A histidine on one strand of flavin reductase marks this site, which also takes in exposed aromatic rings, a hydrophobic helix face and several loop arginines. The binder is a nanobody, and residues are numbered sequentially along each chain, without an antibody scheme. All structures and binding outcomes here are computational estimates, and none has been measured.

Target sequence: MAVSISSFTEAMSRVPAPVTVATTVTPDGRAWGFTASSFCSLSLRPPLILLCLAKEAESHLAFTRAGSFLINVLAAEHAPVALHFARRSHRKVATSGFVPCEKGLPGLPEATARVACSTHSVVAGGDHSIIVGLVESTYVSDRIPLSYCDRAFARPTPLGPDDAGPRKEHDDPHSQGTADLARRDRLRSR

Starting nanobody: AVQLQASGGGFVQPGGSLRLSCAASGFISDLTVMGWFRQAPGKEREFVSAIFLRGSSTYYADSVKGRFTISRDNSKNTVYLQMNSLRAEDTATYYCAAIRLGLNFDSAYEYWGQGTQVTVSS

Structure prediction before any mutation:
């Protein structure tokens, strides 16, 4: 039997995820956007990405019929932007401060990156659609990206030499002196 | 269904303080975010503040940073907005909102409370 939804979502909450806002414009001129943590690279040759969109989302039809879309990789200061686009509202793009960027699509000038796509394919995946995009252009900055993990927004920080925690058996008798012993513990049953 | 009851509005002089409360009831165990929006007459409803119900991360609109503080009491399922150093431009109807975010942020259900009026004038 499949895992319970609560167990599934608890496990997935521990997985660090990117935070992005995807945007498109439908032929009637209406702009659409949604927050996605399902963004990932798919292929190098050709350069493809994917993201997932719930079939129940108000923007689902707009994105699955779109010829193009823009992915805005949010920076660490953009948690309010992520929350803004996670809401159900017909005026999300108009009230967001987004401006025309690549392909004329609504974009965030201060994004960590923007990834401009033409729609390559759309694949069904349970209660979501997988939208595959061919990457036609990019913008990249040095702004620290926003991540989501343990149900909280976070900023990734590179591990430094000291974060790896060298073993200091001779320098620091009061610290993790038992860590080495605990690893060697003679627990025979497994 | 989620019911949100907002209270604590009123008249206050510039520089004064008010504390808004929002109590949540119903099927609330999987709510993700609660927060406050406001709407002045003739203006669009605008974001004020939000708090994640796990981890207690807080977020504020630039116009209120340093003056407003959002907090919560999980034992009472209540979120508070402490508003200090109030200004005439803070005059608005304040709405409590709760959001149940989907796994990937790509679908959400929003619940809104009744507004509570905040009026800042001499």
């Amino acid at each position: 039997m499949a895992v319970s939804i609560s167990s599934f979502t608890e496990a997935m909450s521990r997985v660090p995820a990117p935070v992005t806002v995807a945007t498109t414009v439908t032929p009637d001129g209406r702009a659409w956007g949604f927050t996605a943590s399902s963004f990932c690279s798919l292929s190098l040759r050709p350069p493809l990405i994917l993201l997932c969109l719930a079939k129940e989302a108000e923007s689902h039809l707009a994105f699955t019929r779109a010829g193009s879309f823009l992915i805005n990789v949010l920076a660490a200061e953009h948690a309010p932007v992520a929350l803004h686009f996670a809401r159900r509202s017909h005026r999300k793009v108009a009230t967001s401060g987004f401006v025309p960027c690549e392909k004329g699509l609504p974009g965030l000038p201060e994004a960590t990156a923007r990834v401009a796509c033409s729609t390559h394919s759309v694949v069904a995946g349970g209660d979501h659609s997988i939208i595959v995009g061919l990457v036609e252009s990019t913008y990249v900055s040095d702004r620290i990206p926003l991540s989501y993990c343990d149900r909280a927004f976070a900023r990734p920080t590179p591990l430094g030499p000291d974060d790896a925690g060298p073993r200091k058996e001779h320098d620091d008798p009061h610290s993790q002196g038992t860590a080495d012993l605990a690893r060697r513990d003679r627990l025979r049953s497994r | 269904a989620v019911q949100l009851q907002a209270s604590g509005g009123g008249f206050v002089q510039p520089g004064g303080s008010l504390r808004l409360s929002c109590a949540a009831s119903g099927f609330i165990s999987d709510l993700t975010v609660m927060g406050w929006f406001r709407q002045a007459p003739g203006k669009e409803r605008e974001f004020v503040s939000a708090i994640f119900l796990r981890g207690s991360s807080t977020y504020y609109a630039d116009s209120v940073k340093g003056r407003f503080t959002i907090s919560r009491d999980n034992s009472k399922n209540t979120v508070y907005l402490q508003m200090n150093s109030l200004r005439a431009e803070d005059t608005a109807t304040y709405y409590c909102a709760a959001i149940r975010l989907g796994l990937n942020f790509d679908s959400a259900y929003e619940y809104w409370g009744q507004g509570t009026q905040v009026t800042v004038s001499s």

At the start, CDR3 supplies most of the interface: L103 lies against target F8 and M12, F105 against target Y148 and F153, and D106 hydrogen-bonds to the histidine, target H128. Each mutant is built on the best design so far, called the template, and compared with it.

According to the prediction, the F105->L mutant binds better than the template. This CDR3 leucine keeps the ring's contacts with target T35, S37, Y148 and F153 and adds V19, while neighbouring binder D106 gains a backbone hydrogen bond to target T35. The smaller side chain may help the loop settle in this background. L105 is carried forward.

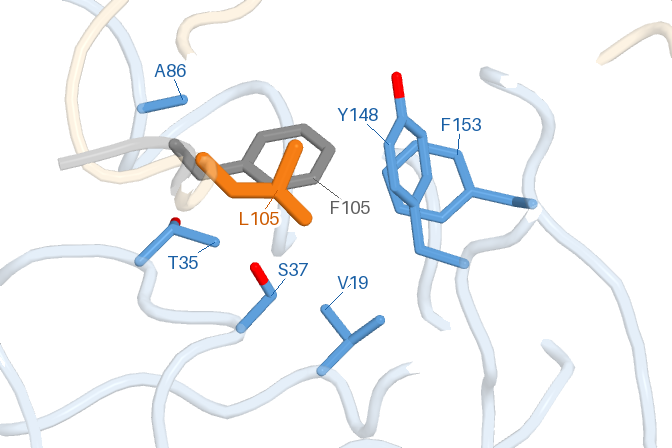
F105->L beside target V19, T35, Y148 and F153, with the old side chain gray, the new one orange and target residues blue. Here and below, any dashes link polar atoms that lie close in one sampled model; some don't hold up in repeat predictions, and the text doesn't count them.

Following I99->M and L105->Q in CDR3, the complex shows severely impaired predicted binding. Methionine still meets target L83, but glutamine loses the leucine's packing. The pose shifts, and binder L103 leaves target F8 and M12 for the vacated surface, suggesting that this patch prefers a nonpolar occupant. Neither substitution is kept.

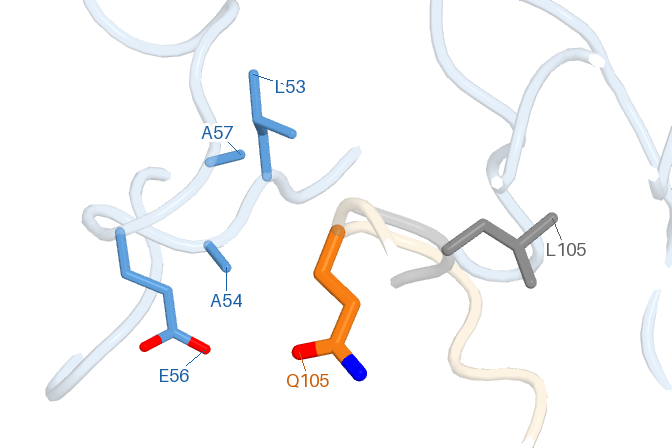
L105->Q near target L53, A54 and A57, with the old binder laid onto the new pose.

The computed effect of D106->S on binding is unfavorable. Serine retains packing on target F34 and the backbone bond to T35, but loses the hydrogen bonds to target H128 and the A54 backbone. Its shorter reach may be the cause in this template, which keeps its aspartate.

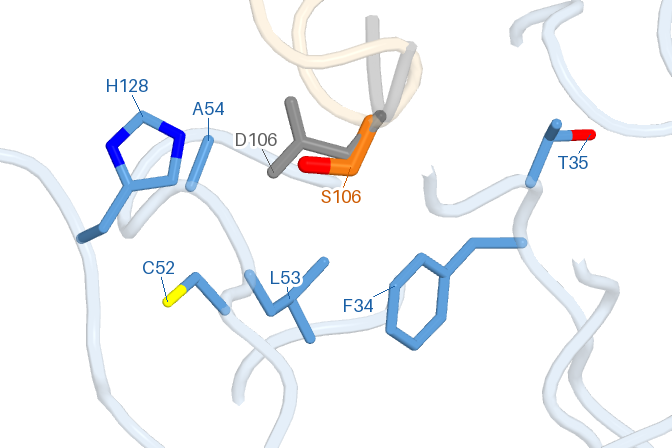
D106->S among target F34, T35, A54 and H128.

Predicted binding after T32->D in CDR1 and A108->Y in CDR3 is about the same. Aspartate forms a salt bridge with target R151, and tyrosine hydrogen-bonds to target K92 and the R87 backbone. Losses elsewhere, including the salt bridge from binder E110 to target R87, may offset these gains. The template stands.

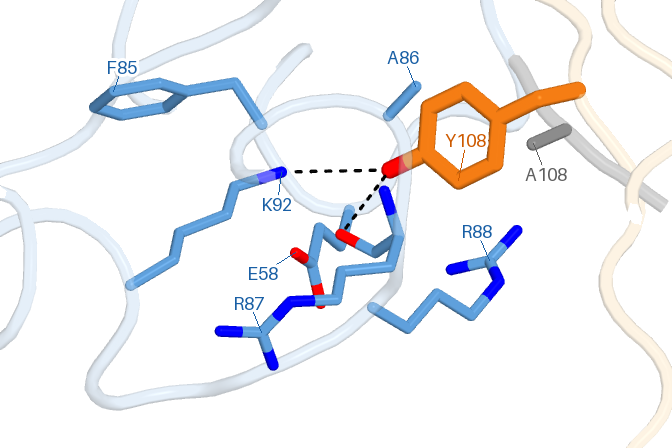
A108->Y near target A86, R87 and K92.

With L103->G and N104->H in place in CDR3, modelled binding falls sharply. Glycine has no side chain to cover target F8 and M12, and histidine rests on M12 without the asparagine's backbone bonds to target S37. Binder D106 also loses several contacts. Removing a hydrophobic anchor plausibly unsettles the loop, though the two effects are not separated. Both are dropped.

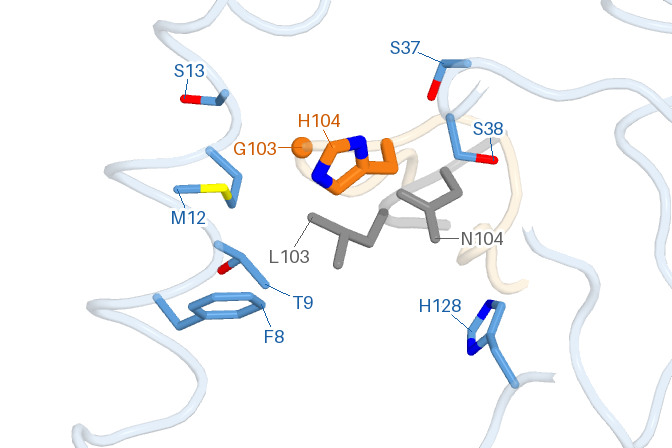
L103->G and N104->H beside target F8, M12 and S37.

Judged against the template, I99->F with Y109->K in CDR3 confers improved predicted binding. Position 99 trades target L83 for R87, whose flat, charged group can suit an aromatic ring. The tyrosine only grazed target E56, and lysine finds no lasting partner. The ring is the more visible explanation, but credit belongs to the pair, and both enter the template.

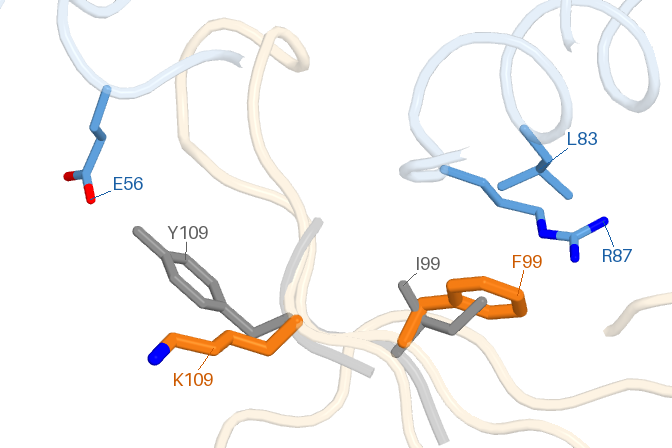
I99->F and Y109->K with target E56, L83 and R87.

The reversion L105->F is predicted to bind about as well as the template. Phenylalanine covers much the same patch, exchanging target V19 for A86, while adjacent backbone bonds to target S37 and T35 disappear. A new salt bridge from binder K109 to target E56 may compensate. Leucine stays, although its advantage seems to depend on context.

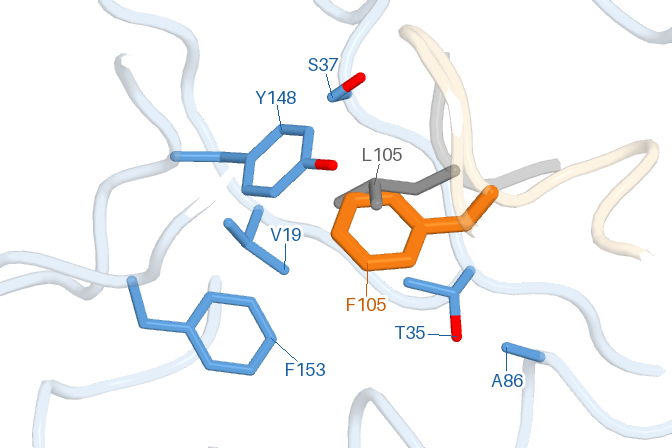
L105->F among target V19, A86, Y148 and F153.

Following E110->D in CDR3, the modelled complex shows improved binding. The shorter acid keeps its packing on target R87 and its hydrogen bond to the R88 backbone, but gives up the salt bridge. The benefit may be indirect: binder L101 and G102 now engage target Y148, and binder R54 no longer sits close to the like-charged target R151. D110 is adopted.

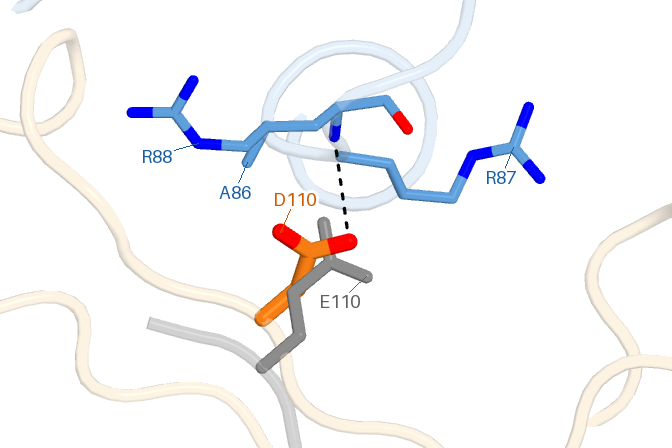
E110->D beside target A86, R87 and R88.

For D106->L, the predicted effect on binding is strongly unfavorable. Leucine touches target C52 and H128, but the hydrogen bonds to target T35, A54 and H128 all vanish. Since it resembles aspartate in shape, the loss probably reflects a nonpolar group entering a site that offers polar partners. The template is unchanged.

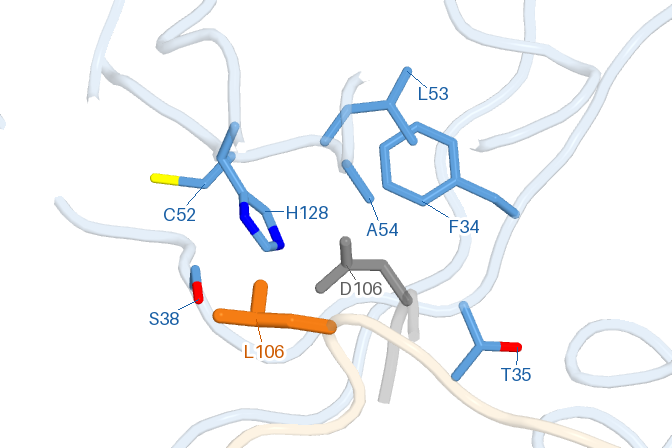
D106->L among target T35, C52, A54 and H128.

Computed binding after L101->M and N104->T in CDR3 is essentially the same. Methionine holds target Y148 and swaps L83 for F153, one hydrophobic contact for another. Threonine, like the asparagine, only brushes target S37 and H128. These conservative changes appear tolerated, and neither is retained.

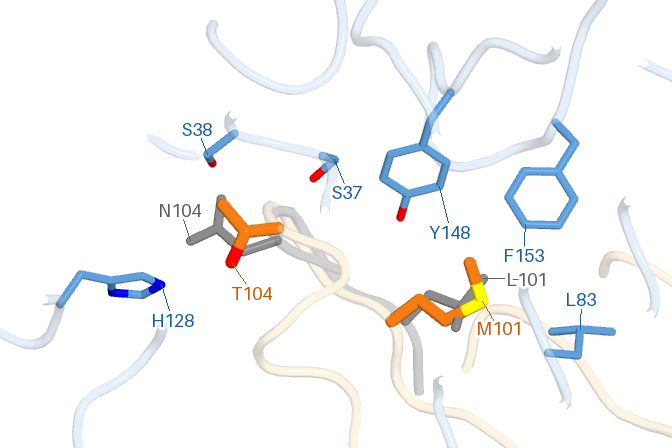
L101->M and N104->T near target S37, L83, Y148 and F153.

With N104->H and L105->Q in place, predicted binding stays level. Histidine makes a backbone bond to target S37. Glutamine loses target V19 but lies against T35, Y148 and F153 and hydrogen-bonds to S37. Each appeared earlier in a much poorer mutant, so those losses likely depended on the accompanying substitution or the older template. Neither is carried forward.

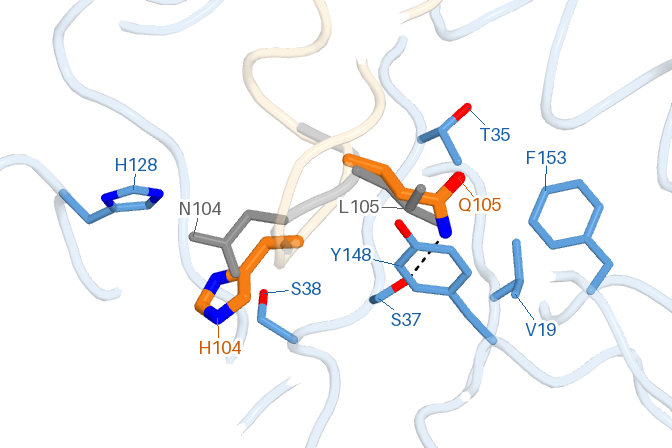
N104->H and L105->Q beside target T35, S37, S38 and Y148.

Relative to the template, F52->P in CDR2 with F99->L in CDR3 confers diminished predicted binding. Proline abandons the ring's contacts with target A152 and F153, and leucine keeps target R87 but loses A86. Reduced aromatic packing or proline's backbone constraint could be responsible. Both phenylalanines remain.

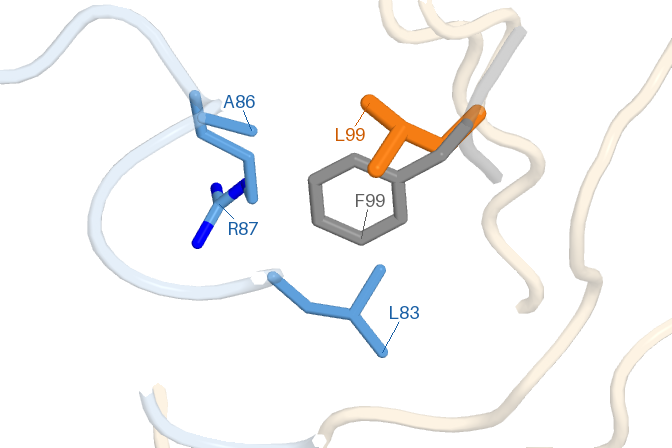
F99->L near target L83, A86 and R87.

According to the prediction, the mutant carrying A50->P in CDR2 and D106->Y binds far worse than the template. Position 50 hardly reaches the target either way. Tyrosine rests on target A54 with none of the aspartate's hydrogen bonds, suggesting a poor fit for the large ring, although proline may also disturb the binder. The pair is discarded.

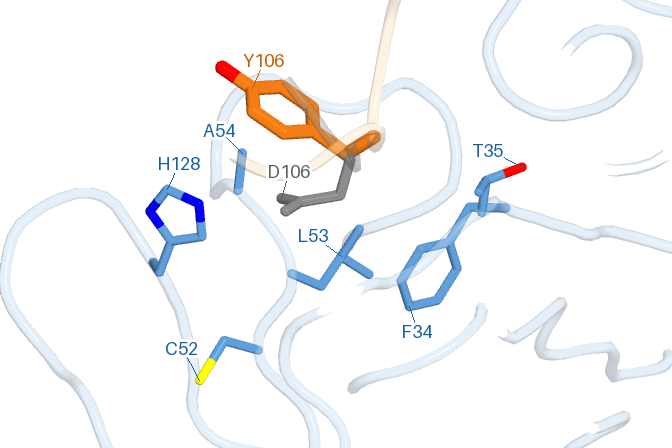
D106->Y among target F34, T35, A54 and H128.

Following G102->F and A108->I in CDR3, the complex shows impaired computed binding. Phenylalanine leans on target R151, but the glycine's backbone bonds to target Y148 and R151 are gone. Isoleucine sits more firmly on target A86. The pose shifts, and binder L103 and L105 both lose packing, so the loop may lack room for the added bulk. The template holds.

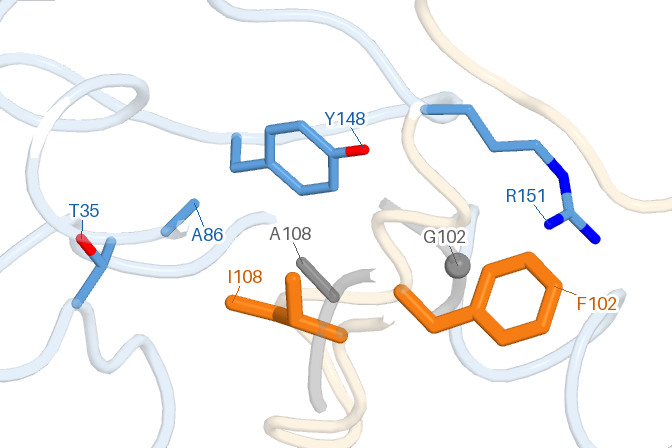
G102->F and A108->I with target A86, Y148 and R151.

The predicted effect of F52->V with Y59->W, both in CDR2, is roughly null. Valine loses target A152 and F153, while tryptophan extends from target A79 onto P80 and F153. One ring may be covering for the loss of the other. Neither substitution is taken up.

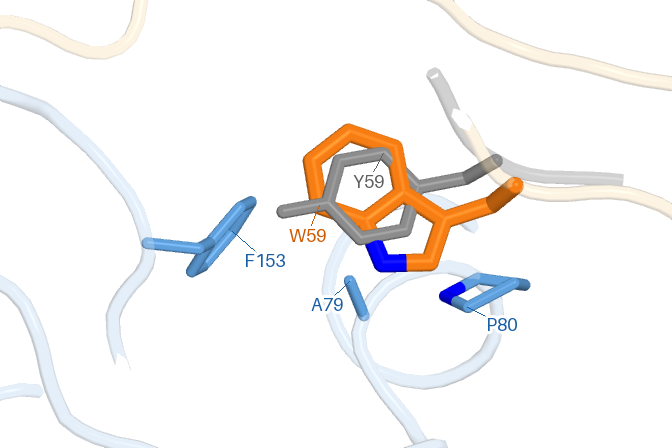
Y59->W beside target A79, P80 and F153.

Modelled binding after D106->S, now tried on the newer template, is about the same. Serine again loses target H128, but this time keeps the hydrogen bond to the target A54 backbone, and binder N104 picks up H128. A small polar residue seems sufficient when that network survives. D106 stays.

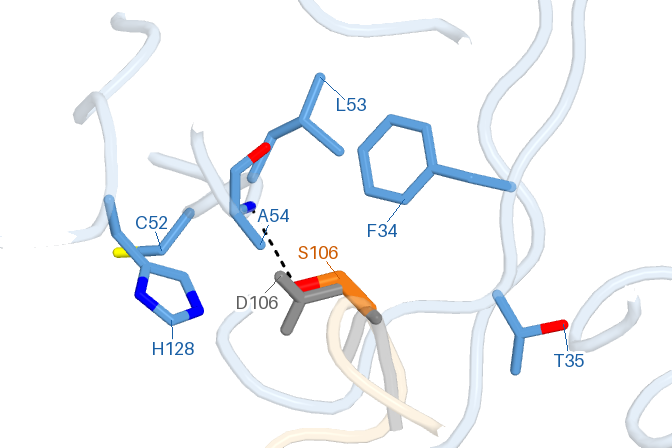
D106->S with target F34, L53, A54 and H128.

With F99->I and D106->Y in place, predicted binding falls steeply. Isoleucine lets go of target A86 and R87, and tyrosine lies against target F34, L53 and A54 without the aspartate's hydrogen bonds. The pose also shifts. This again argues against bulk at 106, although tyrosine is not tested alone. Both are set aside.

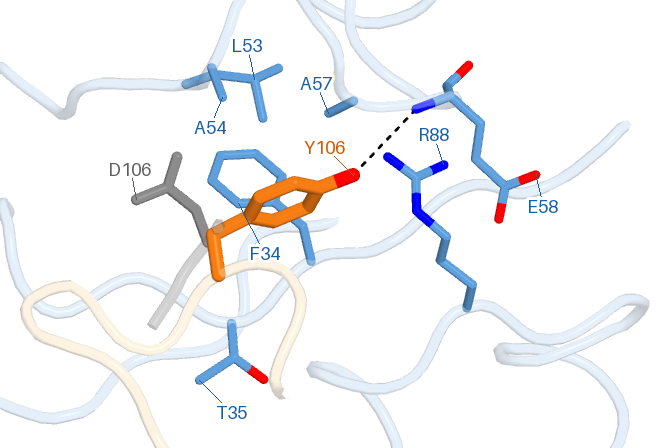
D106->Y near target F34, L53 and A54.

Judged against the template, G55->D in CDR2 with A108->S in CDR3 confers improved binding in the model. Aspartate just reaches target A152, where glycine had no stable contact, and serine skims target A86 as alanine did. Elsewhere, binder L103 adds target S13, and binder L101 takes over G102's backbone bond to target R151. These small changes do not clearly explain the gain. Both substitutions are kept.

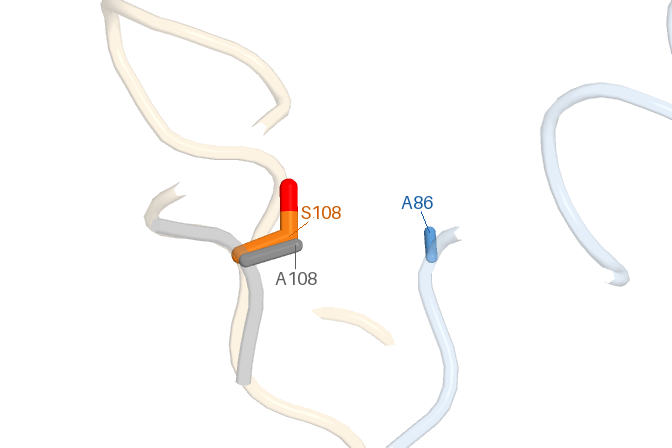
A108->S beside target A86.

This mutant is the best design overall, and is predicted to bind far better than the starting nanobody, with a confidently modelled interface. It carries G55->D, I99->F, F105->L, A108->S, Y109->K and E110->D.

Final nanobody: AVQLQASGGGFVQPGGSLRLSCAASGFISDLTVMGWFRQAPGKEREFVSAIFLRDSSTYYADSVKGRFTISRDNSKNTVYLQMNSLRAEDTATYYCAAFRLGLNLDSSKDYWGQGTQVTVSS

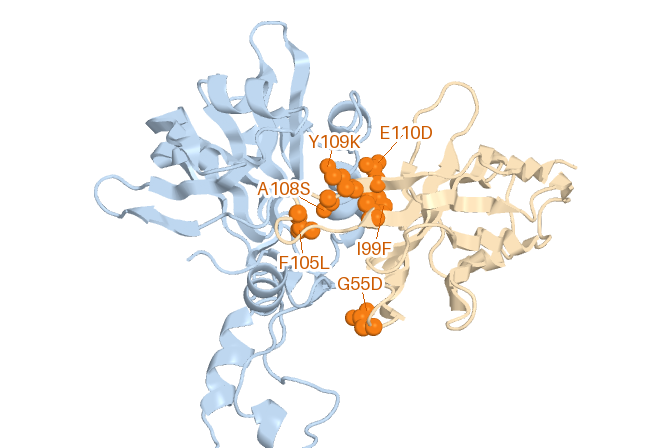
The whole final complex, with the target pale blue, the binder pale orange and side chains that differ from the start as orange spheres.

The predictions favor a binder whose CDR3 combines hydrophobic anchors with a compact polar one. Leucine at 103 covers the target helix around F8 and M12, and leucine at 105 fits between target V19 and Y148, where phenylalanine or glutamine can serve in some backgrounds. Position 106 suits a small hydrogen-bonding residue, most dependably aspartate, facing target H128 and the A54 backbone. Around target R87, the favored arrangement is an aromatic ring at binder 99 and a short acid at 110. Glycine at 102 bonds to target Y148 through its backbone, and a CDR2 aromatic covers target F153.

The predictions disfavor nonpolar or bulky residues at 106. On the weaker evidence of paired substitutions, they also disfavor stripping the side chain from 103, enlarging 102 and placing proline in CDR2. An added salt bridge does not by itself promise stronger predicted binding, and keeping the whole CDR3 loop seated appears to matter more.